# Nanobody edits against FliT

Target, flagellar protein FliT from Poribacteria bacterium: MPFTHFWIMQLLTPQSDRAPVRIEGSSDAERYRNTLNRWKAASESQITALEAADWDAFGEAMTYKDEVLVAWGREGIEVATLEKAADAATRGEWAALVEAIGELDAKAADIIQRVMAELRGSLRQFEFERRVMRSYQSLPEQVTPSYHDKKY

Starting nanobody, numbered sequentially along the chain: EVQLVESGGGLVQPGGSLRLSCAASGVTSSILLSGWFRQAPGKGREFVATHSNHILLIRTNYADSVKGRFTISRDNAGNSVYLQMNSLRAEDTAVYYCLFYVFVRSGSYRFPAYWGQGTQVTVSS

A model of the two together, with the target as the first chain:
């Protein structure tokens, strides 16, 4: 197996046993808003972690994001249905949260790419990938674990 | 519009294998997360497996009940997700739904989940 494959598998190992994430709310609309707020908070934590080079905190936030999406999936809620039923002010609130999330996650991706570019061609890039980056795991079948021509 | 086409379900004996496929069309941006949920009669929708790509990190997660038996994967283009199910048990009988979260970059950003219509898996002797 490629060496990159082994450390990606290590990154995918759960870091701790914790209570399952549950999406609170008295309505589907409230559950959706709470889900967006949880994701946004995790994205903010990731920016803080990246700025401090705290890779453990970054990875914990990644694990939490996965848990949030799993919990949201259990609700079985169709967002298009919620948006159709919501008034314009509520749709505006949701759109603003989604836009903020997109900006935070794009910023995080930019920071990561700059770090990788600075480490390119060195043993430090190998160690960086081992600690926090690159998927390979106990597979989903990965045809190519790396490089620039993934979907961007 | 995003459309999901699921396939690969069917009737299989305990200990058998099936491979589920879910192909996405109408996607104009990178798929952030894809996965499988299942629903047995009279029960809620339960998590099975996910494949996510967050901030250049690809991760897979599995429900405890399927770890070691099921494997999620995606194709090179990233528009299809698969679930290889081995060592099937009667308790795996359910309708299996694929799920895609799509990051939409043009217009307004959205955090939508798109669901397939489901494919039946029946494990019976």
């Amino acid at each position: 197996m490629p060496f990159t494959h082994f450390w990606i598998m290590q990154l995918l190992t759960p870091q701790s046993d914790r209570a399952p994430v549950r999406i609170e709310g008295s309505s589907d609309a409230e559950r959706y808003r709470n889900t967006l707020n949880r994701w946004k908070a995790a994205s903010e934590s990731q920016i803080t972690a990246l700025e401090a080079a705290d890779w453990d905190a970054f990875g914990e936030a990644m694990t939490y994001k996965d848990e949030v999406l799993v919990a949201w999936g259990r609700e079985g809620i169709e967002v298009a249905t919620l948006e159709k039923a919501a008034d314009a002010a509520t749709r505006g609130e949701w759109a603003a949260l989604v836009e903020a999330i997109g900006e935070l996650d794009a910023k995080a991706a930019d920071i990561i790419q700059r770090v990788m570019a600075e480490l390119r061609g060195s043993l430090r890039q190998f160690e960086f990938e081992r600690r926090v980056m690159r998927s390979y795991q106990s597979l989903p079948e990965q045809v190519t674990p790396s490089y620039h021509d993934k979907k961007y | 519009e995003v459309q999901l086409v699921e396939s690969g379900g069917g009737l299989v004996q305990p200990g058998g294998s099936l491979r589920l496929s879910c192909a996405a069309s109408g996607v104009t941006s990178s798929i952030l997360l894809s996965g499988w949920f299942r629903q047995a009669p009279g029960k809620g929708r339960e998590f099975v497996a996910t494949h996510s790509n967050h901030i250049l990190l690809i991760r897979t997660n599995y429900a405890d009940s399927v770890k070691g038996r099921f494997t999620i994967s995606r194709d090179n283009a990233g528009n299809s997700v698969y679930l290889q199910m081995n060592s099937l048990r009667a308790e795996d009988t359910a309708v299996y739904y694929c799920l895609f979260y799509v990051f939409v970059r043009s217009g307004s950003y959205r955090f939508p989940a798109y669901w397939g219509q489901g494919t039946q898996v029946t494990v019976s002797s």

All structures and binding outcomes here were predicted computationally, not measured.

## Arginine 59 to tyrosine, tyrosine 109 to tryptophan

The starting binder had no reliable pose, so these CDR2 and CDR3 residues had no assignable contacts. With both edits, predicted binding dropped. The mutant was equally hard to place, leaving the loss unexplained.

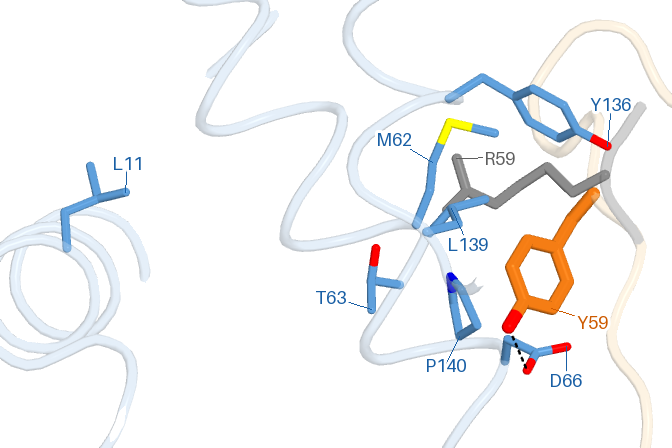
Arginine 59 to tyrosine near target Met62, Thr63 and Asp66, with the old side chain gray, the new orange and the target blue. The close-ups each come from a single predicted structure, whose polar contacts are dashed; the text goes by what most predictions agree on, which may be fewer bonds.

## Leucine 57 to proline

The binder's Leu57, in CDR2, also lacked known partners. Predicted affinity went down. Proline restricts the backbone, but no dependable pose emerged to support that explanation.

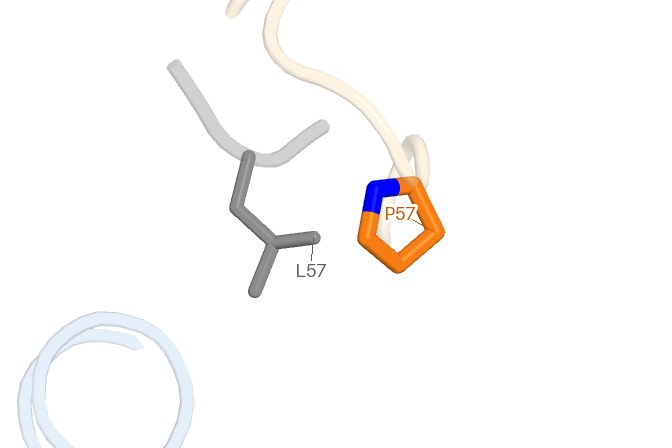
Leucine 57 to proline, with no target residue near enough to draw.

## Proline 112 to valine

This edit replaced a rigid CDR3 residue in the still unplaced binder. Modelled binding moved downward. No contacts explained why, and the starting design remained the incumbent.

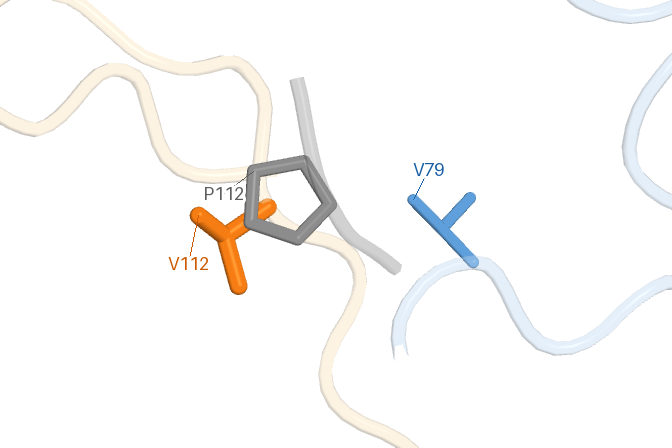
Proline 112 to valine near target Val79.

## Histidine 54 to tyrosine, isoleucine 58 to glutamate

Neither CDR2 residue had established contacts. The mutant was predicted to bind better and became the incumbent. A credible pose appeared, with Tyr54 against target Met62 and Asp105, hydrogen-bonding to the latter, while Glu58 grazed target Met133. Tyrosine's ring and hydroxyl plausibly suited this mixed surface, though neither edit was tested alone.

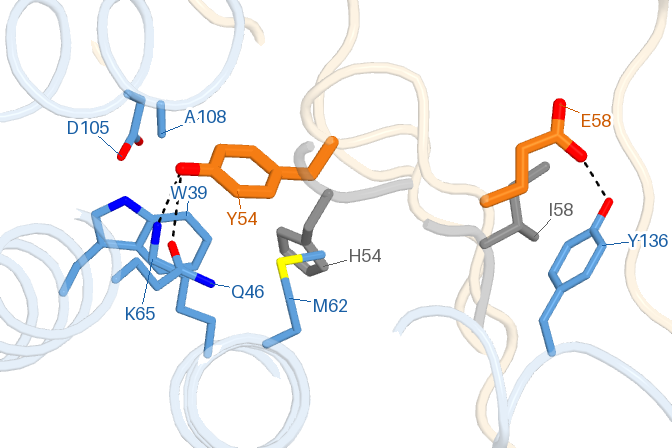
Histidine 54 to tyrosine and isoleucine 58 to glutamate, with target Trp39, Met62, Asp105 and Tyr136.

## Tyrosine 101 to arginine

In CDR3, Tyr101 lay against target Leu69 and Trp72. Expected binding deteriorated, and the pose became uncertain. A charged side chain probably suited that hydrophobic patch poorly.

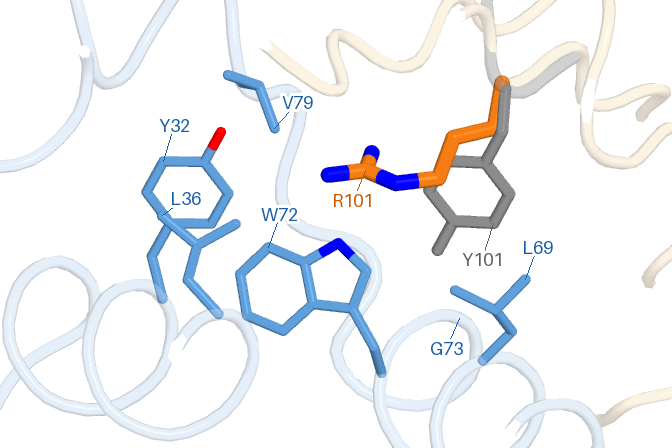
Tyrosine 101 to arginine near target Leu69 and Trp72.

## Phenylalanine 111 to leucine

This CDR3 ring nestled against target Leu36, Trp39 and Val98, while its backbone hydrogen-bonded to target Tyr32. Predicted binding fell sharply, and no reliable pose remained. Leucine kept the hydrophobicity, suggesting that the ring's size and shape mattered.

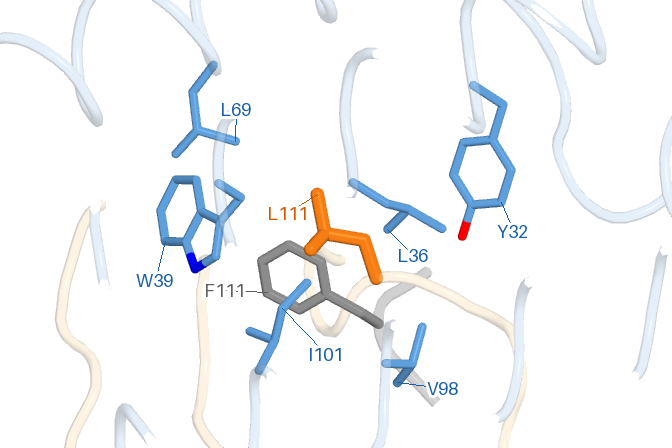
Phenylalanine 111 to leucine among target Leu36, Trp39 and Val98.

## Leucine 33 to phenylalanine, leucine 57 to isoleucine

Leu33 in CDR1 touched target Leu69, and Leu57 touched target Phe58, Ile112, Val132 and Met133. Predicted affinity rose greatly, making this mutant the incumbent. Phe33 kept its partner, while Ile57 traded target Ile112 for Met62. The pose shifted, also rearranging CDR3 contacts. Better hydrophobic fit was a plausible cause, but the credit could not be divided.

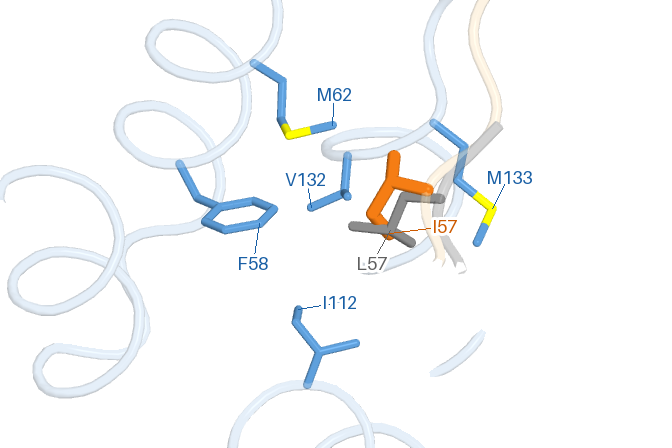
Leucine 57 to isoleucine near target Phe58, Met62 and Val132.

## Tyrosine 54 to arginine, phenylalanine 111 to proline

Tyr54 now rested on target Trp39, Met62 and Lys65 and hydrogen-bonded to Asp66. Phe111 contacted target Thr35, Leu36, Trp39 and Leu69. Modelled binding turned steeply downward. In a shifted pose, Arg54 formed a salt bridge with target Asp66, but Pro111 reached only target Val79. Losing the ring at 111 again looked costly, though arginine may have contributed.

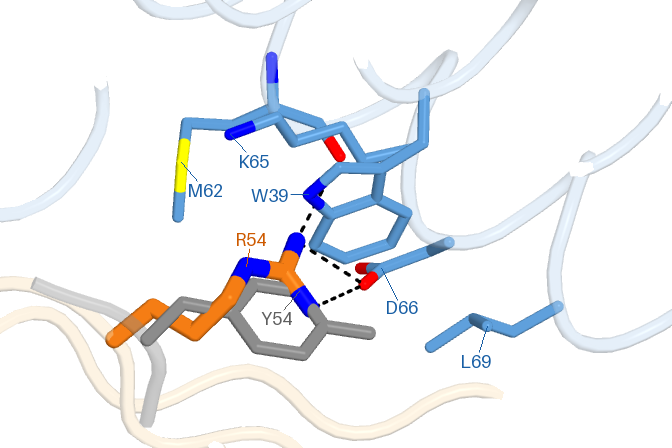
Tyrosine 54 to arginine near target Trp39, Met62 and Asp66.

## Isoleucine 55 to tyrosine

Ile55 in CDR2 sat against target Phe58, Met62, Asp105, Ala108 and Ala109. The mutant was predicted to bind about as well, so the incumbent stayed. Tyr55 added contact with target Ile112 and hydrogen bonds to Gln46, Lys65 and Asp105. Meanwhile, binder Leu56 lost target Gln113 and binder Phe111 lost target Thr35. Those losses, or the cost of stripping water from polar groups, may have offset the gains.

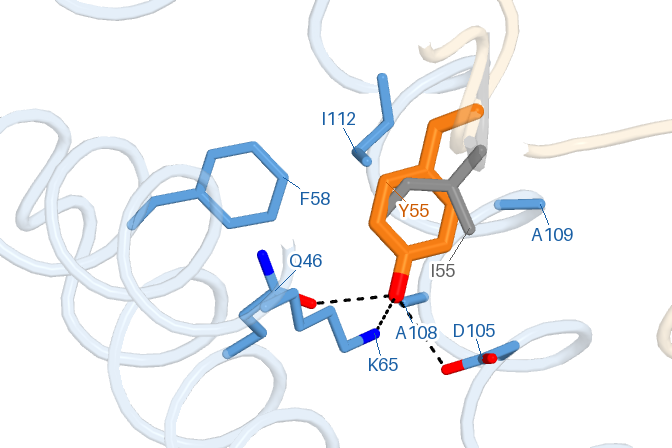
Isoleucine 55 to tyrosine near target Gln46, Lys65 and Asp105.

## Arginine 59 to leucine, serine 108 to threonine

Arg59 touched target Met62, formed a salt bridge with Asp66 and hydrogen-bonded to Thr63 and the Val132 backbone. Ser108 in CDR3 only brushed target Val98. Expected binding deteriorated badly. In a different pose, Leu59 met target Pro14, Met62 and Asp66 without polar bonds, and Thr108 had no stable partner. Losing arginine's network was the likelier cause.

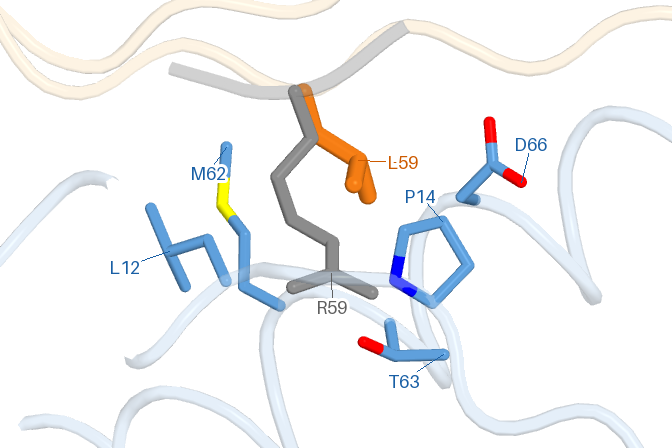
Arginine 59 to leucine near target Pro14, Met62 and Asp66.

## Serine 108 to aspartate, tyrosine 109 to phenylalanine

Ser108 skimmed target Val98, while Tyr109 leaned on target Ile101, Gly102 and Asp105. Predicted binding stayed level, and neither edit was kept. Asp108 made no lasting contact, Phe109 merely grazed target Val98, and binder Ser52 and Tyr54 lost their hydrogen bonds to target Asp66. Binder Phe37 gained target Gly73. This stretch of CDR3 apparently contributed little.

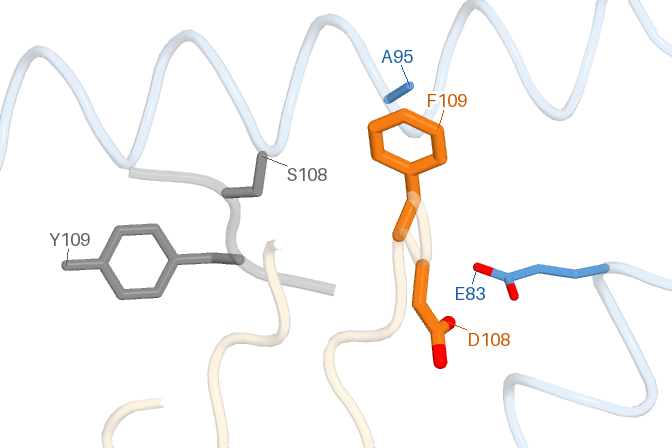
Serine 108 to aspartate and tyrosine 109 to phenylalanine, with target Glu83 and Ala95.

## Arginine 59 to glycine, serine 108 to alanine

These edits trimmed Arg59, with its network around target Asp66, and the marginal Ser108. Predicted affinity went far down. Gly59 held nothing steadily, the pose shifted and binder Ile57 lost target Val132. Ala108 still brushed target Val98, pointing again toward the missing arginine.

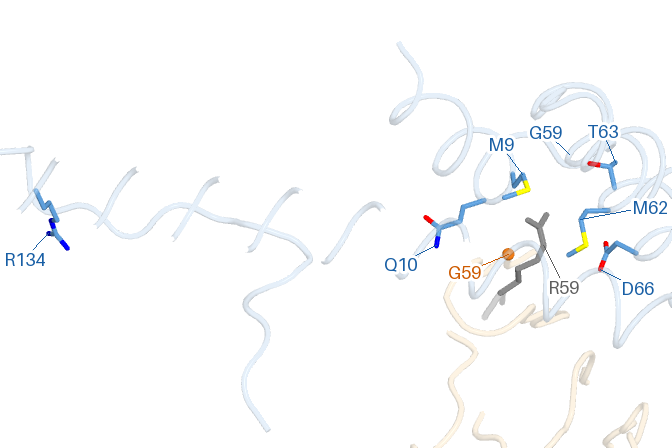
Arginine 59 to glycine near target Met62, Thr63 and Asp66.

## Alanine 113 to asparagine

Ala113, late in CDR3, had no consistent target contact. Modelled binding moved strongly upward, and the mutant became the incumbent. Asn113 hydrogen-bonded to the backbone of target Ile77 and Val79. Its amide probably secured loop backbone groups that a methyl could not engage. The pose also shifted, bringing binder Phe37 onto target Gly73 and binder Ile55 onto target Ile112, while binder Tyr109 left target Ile101 and Gly102.

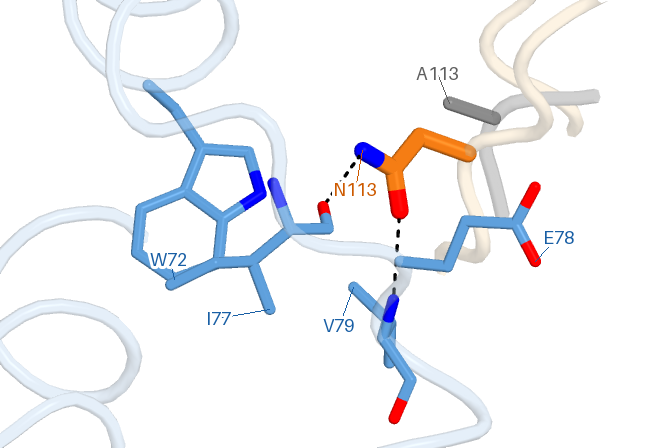
Alanine 113 to asparagine beside target Ile77, Glu78 and Val79.

## Arginine 59 to glutamate, phenylalanine 111 to leucine

Arg59 retained its network, now with a backbone hydrogen bond to target Gln137. Phe111 contacted target Leu36, Trp39, Leu69 and Val98. The mutant was predicted to bind much worse and had no trustworthy pose. Glutamate would likely repel target Asp66, but leucine at 111 had already been damaging alone, so the charge reversal's share was unknown.

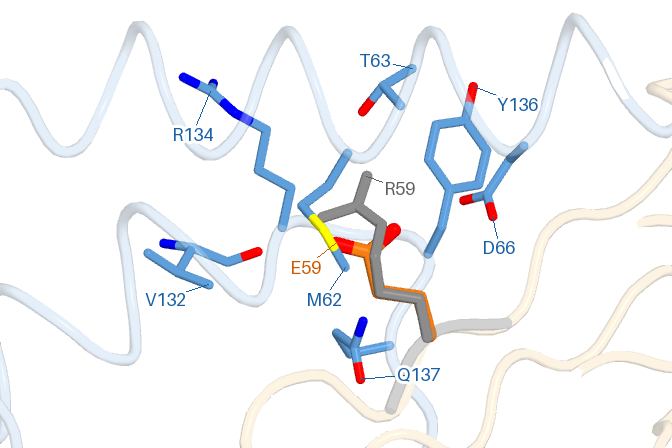
Arginine 59 to glutamate near target Thr63, Asp66 and Val132.

## Tyrosine 101 to valine, arginine 105 to lysine

Tyr101 covered target Leu69 and Trp72 and hydrogen-bonded to the Leu69 and Gly73 backbone. Arg105 in CDR3 grazed target Gly102. Expected binding was essentially unchanged, and the incumbent stood. Val101 kept only target Leu69, Lys105 had no steady partner, and binder Ile57 and Arg59 gained target contacts. Given the earlier arginine result, position 101 seemed to need hydrophobic character more than a ring.

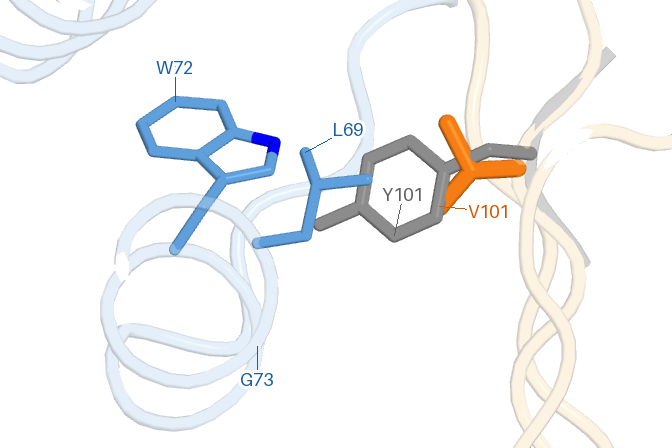
Tyrosine 101 to valine near target Leu69, Trp72 and Gly73.

## Serine 108 to proline, tyrosine 109 to proline

Ser108 lightly touched target Ala95, and Tyr109 lay on target Val98 and Glu99. Predicted binding held level, so neither edit was adopted. The prolines kept those partners, and binder Arg105 gained a hydrogen bond to the target Gly102 backbone. This segment again appeared permissive.

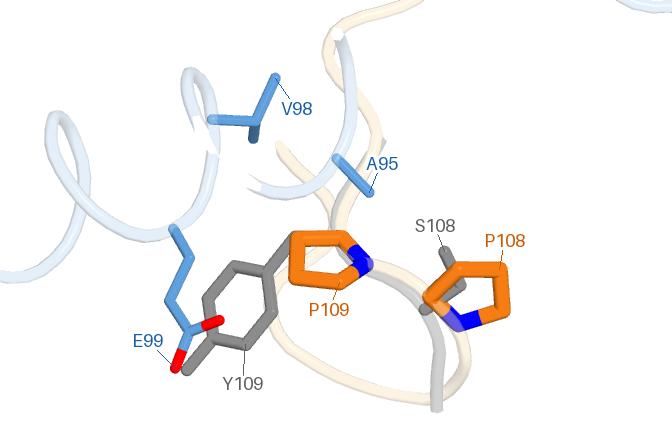
Serine 108 to proline and tyrosine 109 to proline, near target Ala95, Val98 and Glu99.

## The final design

The best design carried leucine 33 to phenylalanine, histidine 54 to tyrosine, leucine 57 to isoleucine, isoleucine 58 to glutamate and alanine 113 to asparagine. It had a confidently modelled interface and was predicted to bind far better than the start.

Final sequence: EVQLVESGGGLVQPGGSLRLSCAASGVTSSILFSGWFRQAPGKGREFVATHSNYILIERTNYADSVKGRFTISRDNAGNSVYLQMNSLRAEDTAVYYCLFYVFVRSGSYRFPNYWGQGTQVTVSS

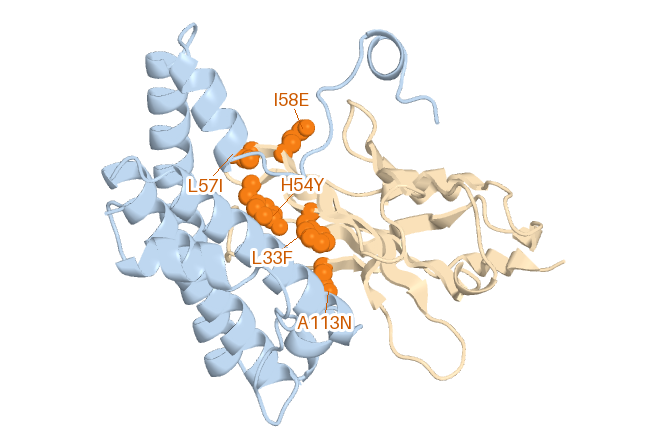
The final complex, with the target pale blue, the binder pale orange and the changed side chains as orange spheres.

## What FliT wants from a binder

The predictions favored phenylalanine at binder position 111, against target Leu36, Trp39, Leu69 and Val98, and asparagine at 113, bonding to the target's Ile77 and Val79 backbone. Both rested on single edits. They also favored arginine at 59, facing target Asp66, although its replacements always came with another edit.

Paired edits supported tyrosine at binder position 54, phenylalanine at 33 and isoleucine at 57, around target Met62 and Leu69. Glutamate at 58 was carried along without a clear role. Position 101 accepted tyrosine or valine, while 55, 105, 108 and 109 tolerated some change without predicted gain.

The predictions argued against shrinking the binder's Phe111, replacing its Arg59 or placing arginine at 101. Proline at 57 and valine at 112 were also disfavored, though only in the unplaced starting design. Extra hydrogen bonds alone, as at position 55, did not guarantee better predicted binding.